Engineer: The target is a ketosteroid isomerase-related protein from Betaproteobacteria: MSLHADQSTDVITRFNLAFQQYTPDALPALLAEHCVLENTSAGPNGLRHVGRAACLAVWQAIAADRGGRFELEEVIALGDTTLIYWCYHRISPASSTRGVNIMRVQDGLIVDARGYVKAG

The starting nanobody is: EVQLVESGGGLVQPGGSLRLSCAASGRTSSTLLMAWFRQAPGQEREFVAGILGSDGEKLYADSVRGRFTNSRDNSKNTLYLQMNSLRAEDTAVYYCAALVLRRPSDSDLLVARYYWGQGTLVTVSS

Predicted complex (target, then binder):
């Protein structure tokens, strides 16, 4: 296993756990200062969040929200790129959304993320 | 290829204790996380506790922190969950899970997914 794949899978495992455990405070240590997120928000290109603080605002809110539950389906890693296949369940009213995040990790930190959801 | 077998569930009174065990077997290139999840009737499966493969860090859901302790005996390839001060809301089927990283079919890709045990029922009732 290459050094980059080992770093990527460790960072992504910790990232996913922050949502599974509802521990938003675990996230700041995982993000690069200039991290960019294009999340799954409405609009054809989603919303682009530039910088660690902007990305944390999105991700920490999700990780703290006990009205939802993150389920990891599968992680696929190649080099510094990792695909996170997930399902997000809302509890009330009950619903589920499946999606994929394409993550890039450099020097043990998340530098880029793009999220897509499966249309219903 | 990876098999997980839980044991130790049962009926216990509020305030009581139980210890769950999970014996792991099979082949893996690496295990990223060994964990316990639970599912209460009519509820979704939720994370309870885990141990990271990279450094052995122990992780707990807030609802069980201070009451549950997970541990791993690498010589027996067994994961444990000591549950103390049990409450009615702890009633659930408890699942052992392993997040295992592998390389399918000589691919350059690495794939991680959870492998699950069959579950063991814990009932907390007076």
């Amino acid at each position: 296993m290459s050094l980059h794949a080992d770093q990527s899978t460790d960072v992504i495992t910790r990232f996913n756990l922050a949502f599974q455990q509802y521990t938003p405070d675990a996230l700041p240590a995982l993000l690069a200062e200039h991290c960019v997120l294009e999340n799954t928000s409405a609009g054809p290109n989603g919303l682009r969040h530039v910088g660690r603080a902007a990305c944390l605002a999105v991700w920490q809110a999700i990780a703290a929200d006990r009205g939802g539950r993150f389920e990891l389906e599968e992680v696929i890693a190649l080099g510094d790129t990792t695909l996170i296949y997930w399902c997000y369940h809302r509890i009330s009213p009950a619903s589920s959304t499946r999606g994929v995040n394409i993550m890039r990790v450099q020097d043990g930190l998340i530098v880029d993320a793009r999220g897509y959801v499966k249309a219903g | 290829e990876v098999q997980l077998v839980e044991s130790g569930g049962g009926l216990v009174q509020p305030g009581g204790s139980l210890r769950l065990s999970c014996a792991a077997s099979g082949r893996t290139s690496s295990t990223l996380l060994m964990a316990w999840f639970r599912q209460a009737p009519g509820q979704e499966r939720e994370f309870v506790a885990g141990i990271l493969g990279s450094d052995g860090e122990k992780l707990y859901a807030d609802s069980v922190r201070g009451r549950f302790t997970n541990s791993r005996d690498n010589s027996k390839n067994t994961l444990y969950l000591q549950m103390n001060s049990l409450r009615a809301e702890d009633t659930a089927v408890y699942y052992c899970a392993a997040l295992v990283l592998r390389r399918p079919s000589d691919s350059d890709l690495l794939v991680a997914r959870y492998y699950w045990g069959q579950g063991t029922l814990v009932t907390v009732s007076s």

Where does it sit?

Analyst: Its CDR2 meets the target's helical Asp10, Arg14 and Leu17, while CDR3 runs along the strand residues from Leu72 to Leu78. All structures and effects here are computer predictions, not measurements. Numbering is sequential along each chain.

Engineer: Take the binder's Glu57 to Asp, Leu99 to Asn, Val111 to Ile and Arg113 to Leu. Glu57 and Arg113 form salt bridges with the target's Arg14 and Glu74; Leu99 touches Leu72, and Val111 touches Glu74.

Analyst: This design is predicted to weaken binding sharply. No reliable pose emerges, so blame cannot be assigned.

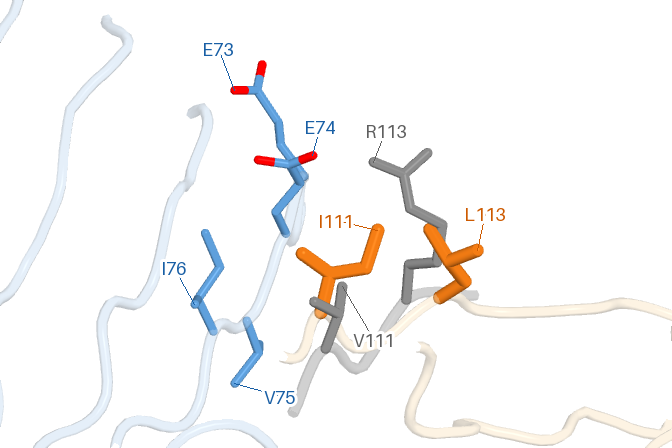
Val111 to Ile and Arg113 to Leu near target Glu74, with old side chains gray, new ones orange and target residues blue. The close-ups each come from a single predicted structure, whose polar contacts are dashed; some don't hold up in repeat predictions, and the text doesn't count them.

Engineer: What about Leu33 to Val in CDR1? The leucine rests against the target's Leu17.

Analyst: That is predicted to be beneficial, making it the current lead. Valine only grazes Thr13 and Leu17, and the binder's Leu32 eases off Thr9, so the contacts don't explain the gain.

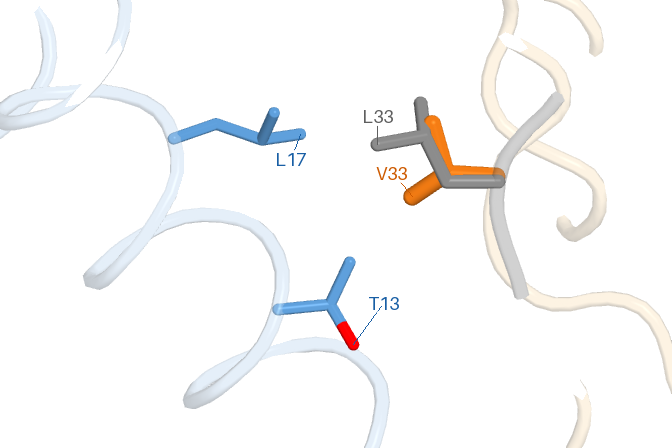
Leu33 to Val beside target Thr13 and Leu17.

Engineer: And Leu110 to Arg in CDR3, where the backbone hydrogen-bonds to the target's Ala77?

Analyst: The swap is predicted to strengthen binding and is kept. Arginine preserves that bond, lies against Ala5 and Ala77, and hydrogen-bonds to the backbones of Ala5 and Gly79. Its long, polar side chain probably adds anchors that leucine cannot.

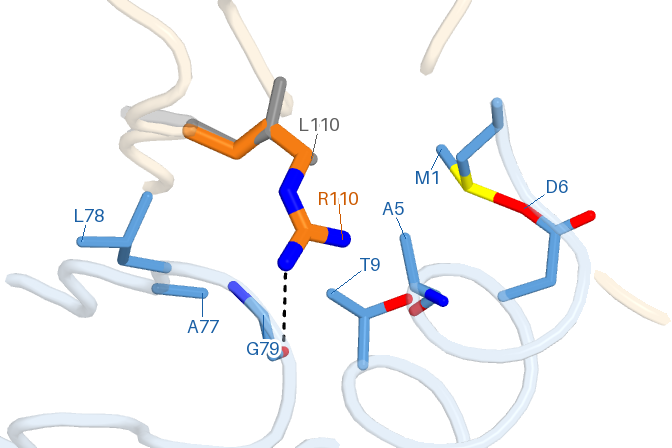
Leu110 to Arg near target Ala5, Ala77 and Gly79.

Engineer: Suppose we combine Thr31 to Ile, Leu99 to Phe and Ser105 to Pro. Only Leu99 has a steady target contact, with Leu72.

Analyst: They are predicted to be strongly deleterious, leaving no dependable pose to interpret.

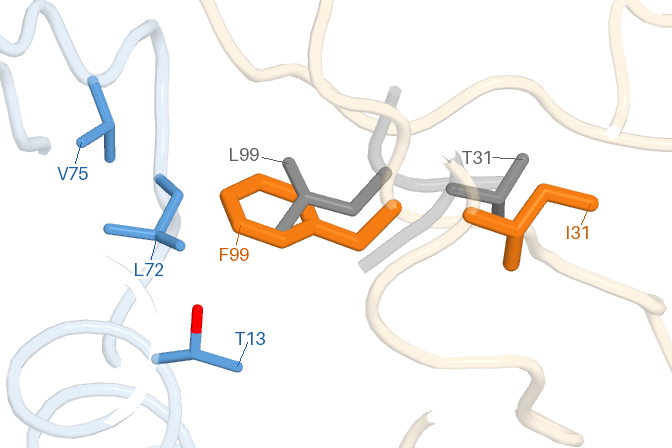
Leu99 to Phe and Thr31 to Ile, with target Thr13, Leu72 and Val75.

Engineer: And Leu99 to Phe alone, at that CDR3 contact with Leu72?

Analyst: It too is predicted to weaken binding greatly, with an uncertain pose. The ring may be hard to accommodate in this version of the binder.

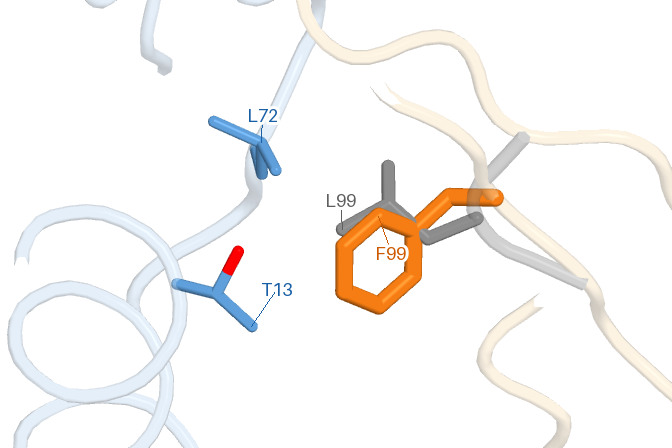
Leu99 to Phe, overlaid on the earlier pose, near target Thr13 and Leu72.

Engineer: Consider Leu52 to Ala, Leu59 to Phe, Leu109 to Arg and Arg110 to Lys. The leucines touch the target's Arg14 and Leu17, Gln21, and Leu78, respectively; Arg110 holds Ala5, Ala77 and Gly79.

Analyst: A large loss in binding is predicted. Ala52 hardly reaches Arg14, Phe59 meets Leu17 and Gln21, and Arg109 leans on Ile76. Lys110 gains a salt bridge to Asp6 but lacks arginine's bonds to Ala5 and Gly79. Those missing bonds and the thinner packing at 52 may both contribute.

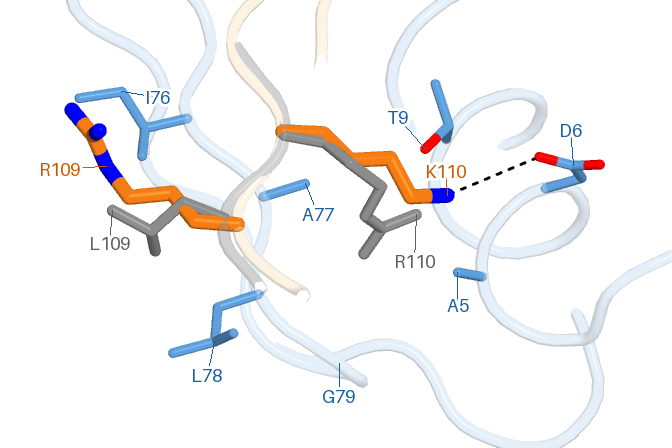
Arg110 to Lys and Leu109 to Arg near target Ala5, Asp6, Ile76 and Ala77.

Engineer: How about Leu32 to Asp, Glu57 to Trp and Ala112 to Met? Leu32 brushes the target's Thr9 and Thr13, Glu57 pairs with Arg14, and Ala112 bonds backbone to backbone with Val75.

Analyst: The combination is predicted to be highly deleterious. Without a trustworthy pose, the cause stays open.

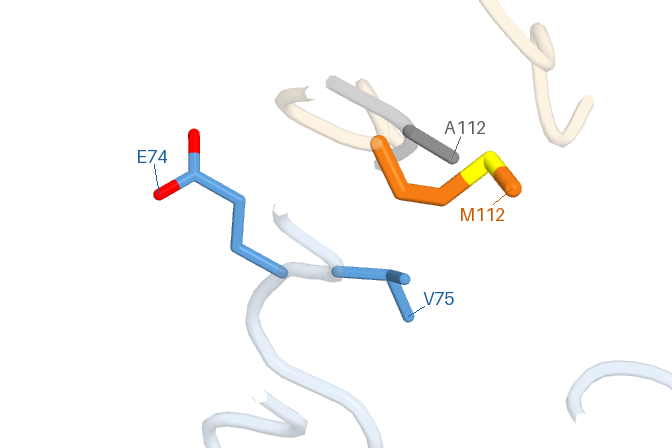
Ala112 to Met, overlaid on the earlier pose, beside target Glu74 and Val75.

Engineer: Try Gly53 to Leu, Leu59 to Thr, Leu99 to Phe and Ala112 to Met. Gly53 has no steady partner; the others meet the target's Gln21, Leu72 and Val75, respectively.

Analyst: This design is predicted to strengthen binding and becomes the current lead. Leu53 still has no steady partner, but Thr59 hydrogen-bonds to Gln21, Phe99 spans Thr13, Leu72 and Val75, and Met112 adds packing on Val75. The polar match and fuller packing plausibly help together. Phe99 fared badly alone, so its effect evidently depends on context.

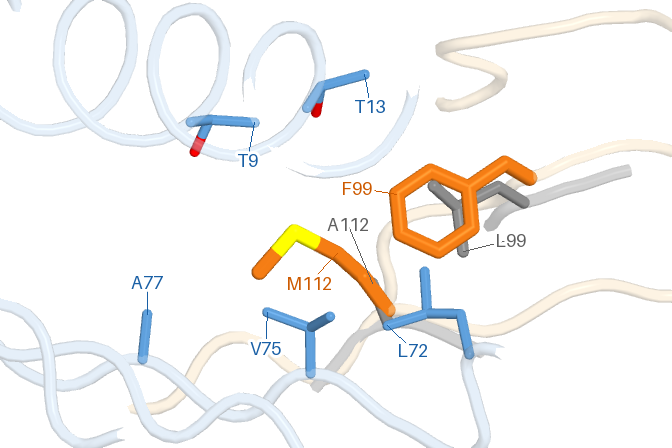
Ala112 to Met and Leu99 to Phe near target Thr13, Leu72 and Val75.

Engineer: What of Leu52 to Asp, Leu109 to Val, Met112 to Tyr and Tyr114 to Leu? The old residues contact the target's Arg14, Ile76, Val75 and Gln20, in that order.

Analyst: They are predicted to weaken binding severely. The pose is unresolved, and their effects cannot be separated.

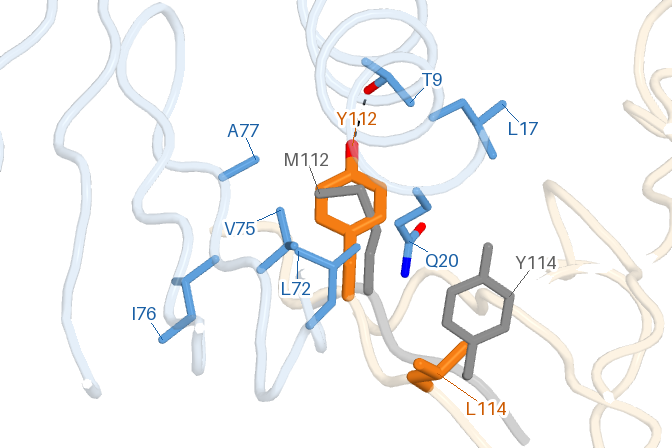
Met112 to Tyr and Tyr114 to Leu near target Gln20, Leu72 and Val75.

Engineer: And just Tyr114 to Glu? This CDR3 tyrosine both presses against the target's Gln20 and hydrogen-bonds to it.

Analyst: That is predicted to be very deleterious, with no convincing pose. Glutamate can accept hydrogen bonds, but probably cannot replace the ring's reach and broad surface.

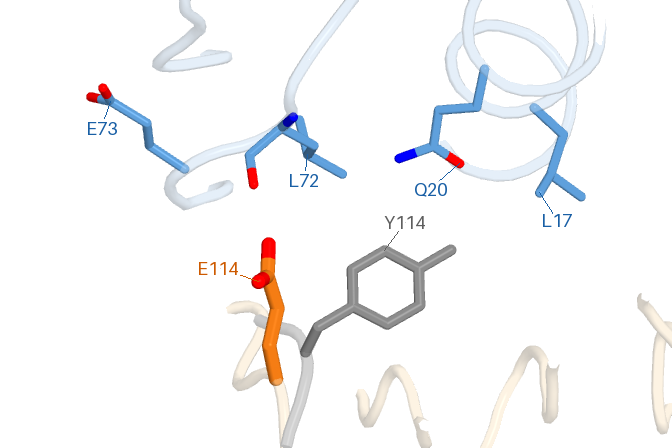
Tyr114 to Glu, overlaid on the earlier pose, near target Leu17, Gln20 and Leu72.

Engineer: How does Tyr114 to Gly fare at that same Gln20 contact?

Analyst: Predicted binding falls steeply, and the pose is again uncertain. Glycine adds no charge, so losing tyrosine itself is the likely common problem.

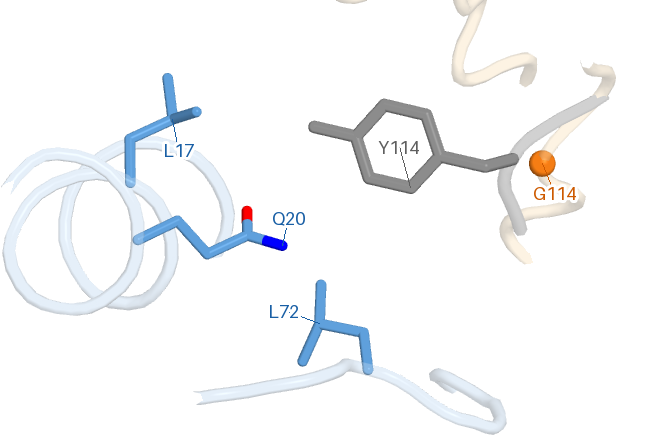
Tyr114 to Gly near target Leu17, Gln20 and Leu72.

Engineer: Take Phe99 to Leu, Asp108 to Gly and Met112 to Trp. Phe99 touches the target's Thr13, Leu72 and Val75, Asp108 skims Ala77 and Leu78, and Met112 sits on Val75.

Analyst: The set is predicted to be beneficial and becomes the current lead. Leu99 and Gly108 make only faint contact. Trp112 keeps the backbone bond and covers Thr9, Ile12, Val75 and Ala77, while the binder's Val111 and Arg113 settle against Ile76 and Glu74. The indole may fill the largely nonpolar space between helix and strand, though its contribution isn't isolated.

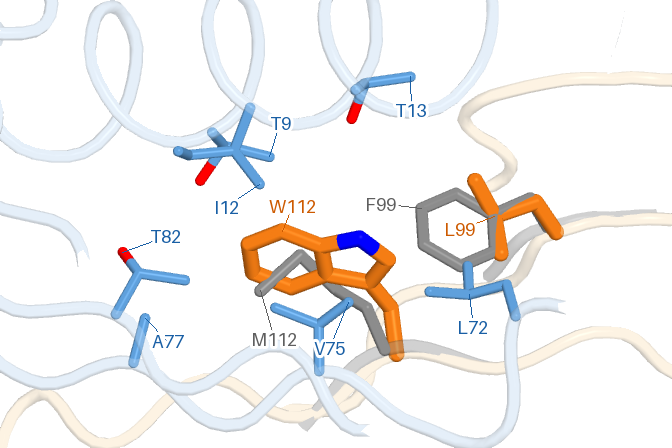
Met112 to Trp and Phe99 to Leu among target Thr9, Ile12, Leu72, Val75 and Ala77.

Engineer: What about Glu57 to Gln, at the CDR2 salt bridge with the target's Arg14?

Analyst: It is predicted to be neutral, so Glu57 stays. Glutamine scarcely touches Arg14, and the binder's Leu52 picks up Leu17. The bridge seems dispensable, perhaps because the binder's Asp55 also pairs with Arg14.

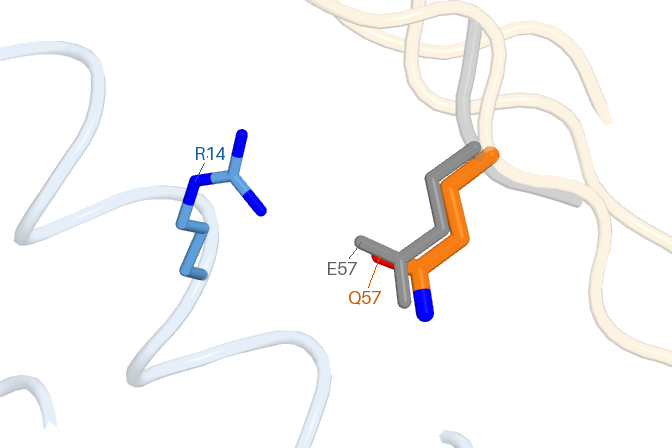
Glu57 to Gln beside target Arg14.

Engineer: And Ser107 to Thr in CDR3? The serine just brushes the target's Leu78.

Analyst: Predicted binding is essentially unchanged, and the swap is dropped. Leu52 again gains Leu17, but threonine remains peripheral, probably giving its extra methyl little to do.

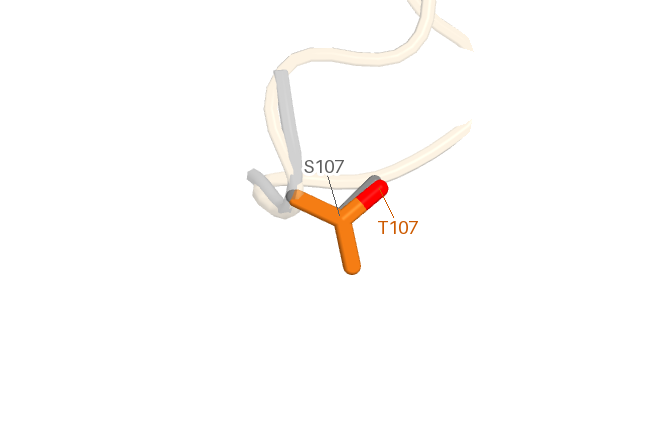
Ser107 to Thr, with no target residue close enough to draw.

Engineer: How about Leu52 to Tyr in CDR2, where leucine lies against the target's Arg14?

Analyst: This is predicted to be neutral and isn't kept. Tyrosine covers Asp10, Thr13, Arg14 and Leu17 and hydrogen-bonds to Asp10, but the binder's Ser54 loses its own Asp10 bond, possibly offsetting the gain.

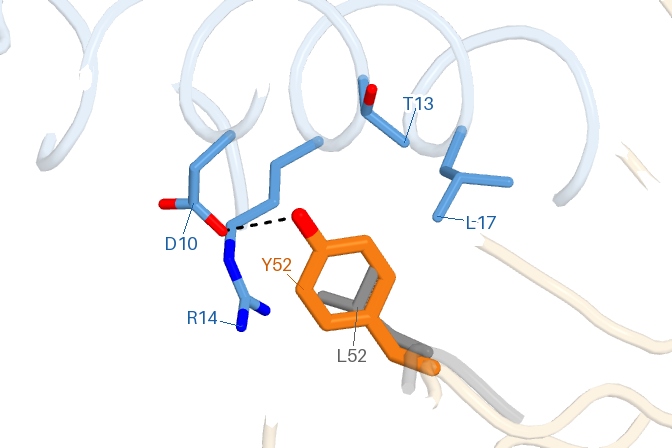
Leu52 to Tyr among target Asp10, Thr13, Arg14 and Leu17.

Engineer: And Leu109 to Phe in CDR3? Leucine lightly touches the target's Ile76, Ala77 and Leu78.

Analyst: The prediction is neutral, so Leu109 remains. The ring rests on Ile76 and Leu78, and the binder's Arg45 gains a backbone hydrogen bond to Arg69, yet these contacts bring no clear benefit.

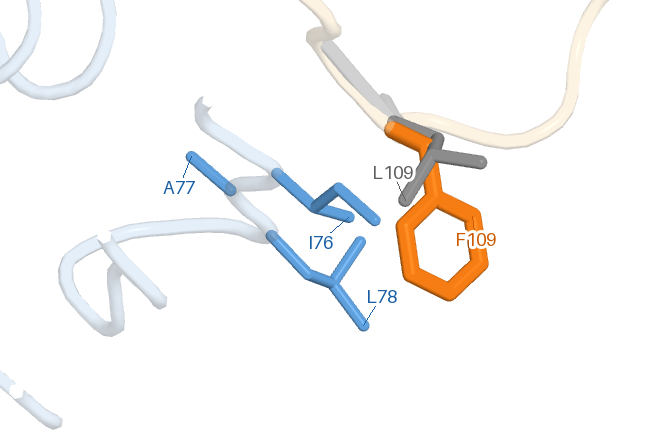
Leu109 to Phe beside target Ile76, Ala77 and Leu78.

Engineer: Which design comes out best?

Analyst: The one carrying Val33, Leu53, Thr59, Gly108, Arg110 and Trp112, with Leu99 restored. It has a confident pose and is predicted to bind far better than the start: EVQLVESGGGLVQPGGSLRLSCAASGRTSSTLVMAWFRQAPGQEREFVAGILLSDGEKTYADSVRGRFTNSRDNSKNTLYLQMNSLRAEDTAVYYCAALVLRRPSDSGLRVWRYYWGQGTLVTVSS

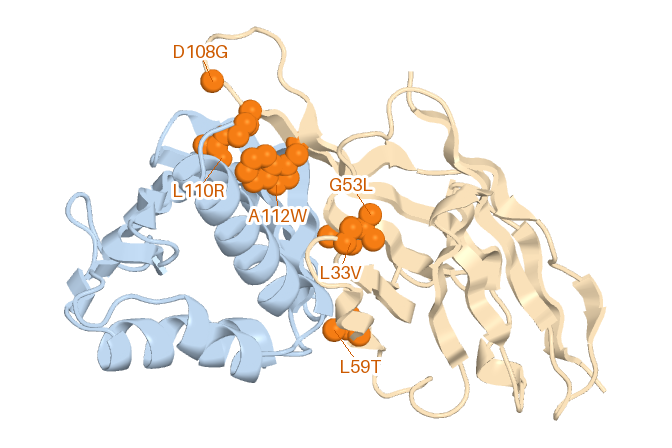
The final complex, with the target pale blue, the binder pale orange and side chains that differ from the start as orange spheres.

Engineer: What does this target want from a binder?

Analyst: The predictions favor a CDR3 that pairs its backbone with the target's Val75 and Ala77. Arginine at binder position 110 reaches the backbones of Ala5 and Gly79, and tyrosine at 114 holds Gln20. Tryptophan at 112, against Ile12 and Val75, and a small polar threonine at 59, facing Gln21, also fit, though each arrives with other swaps.

In CDR2, they support a leucine or tyrosine at 52 and an acidic partner for Arg14, although Glu57's charge is optional. They argue against replacing Tyr114 or introducing Phe99 on its own, and extra bulk at 107 or 109 offers no predicted gain.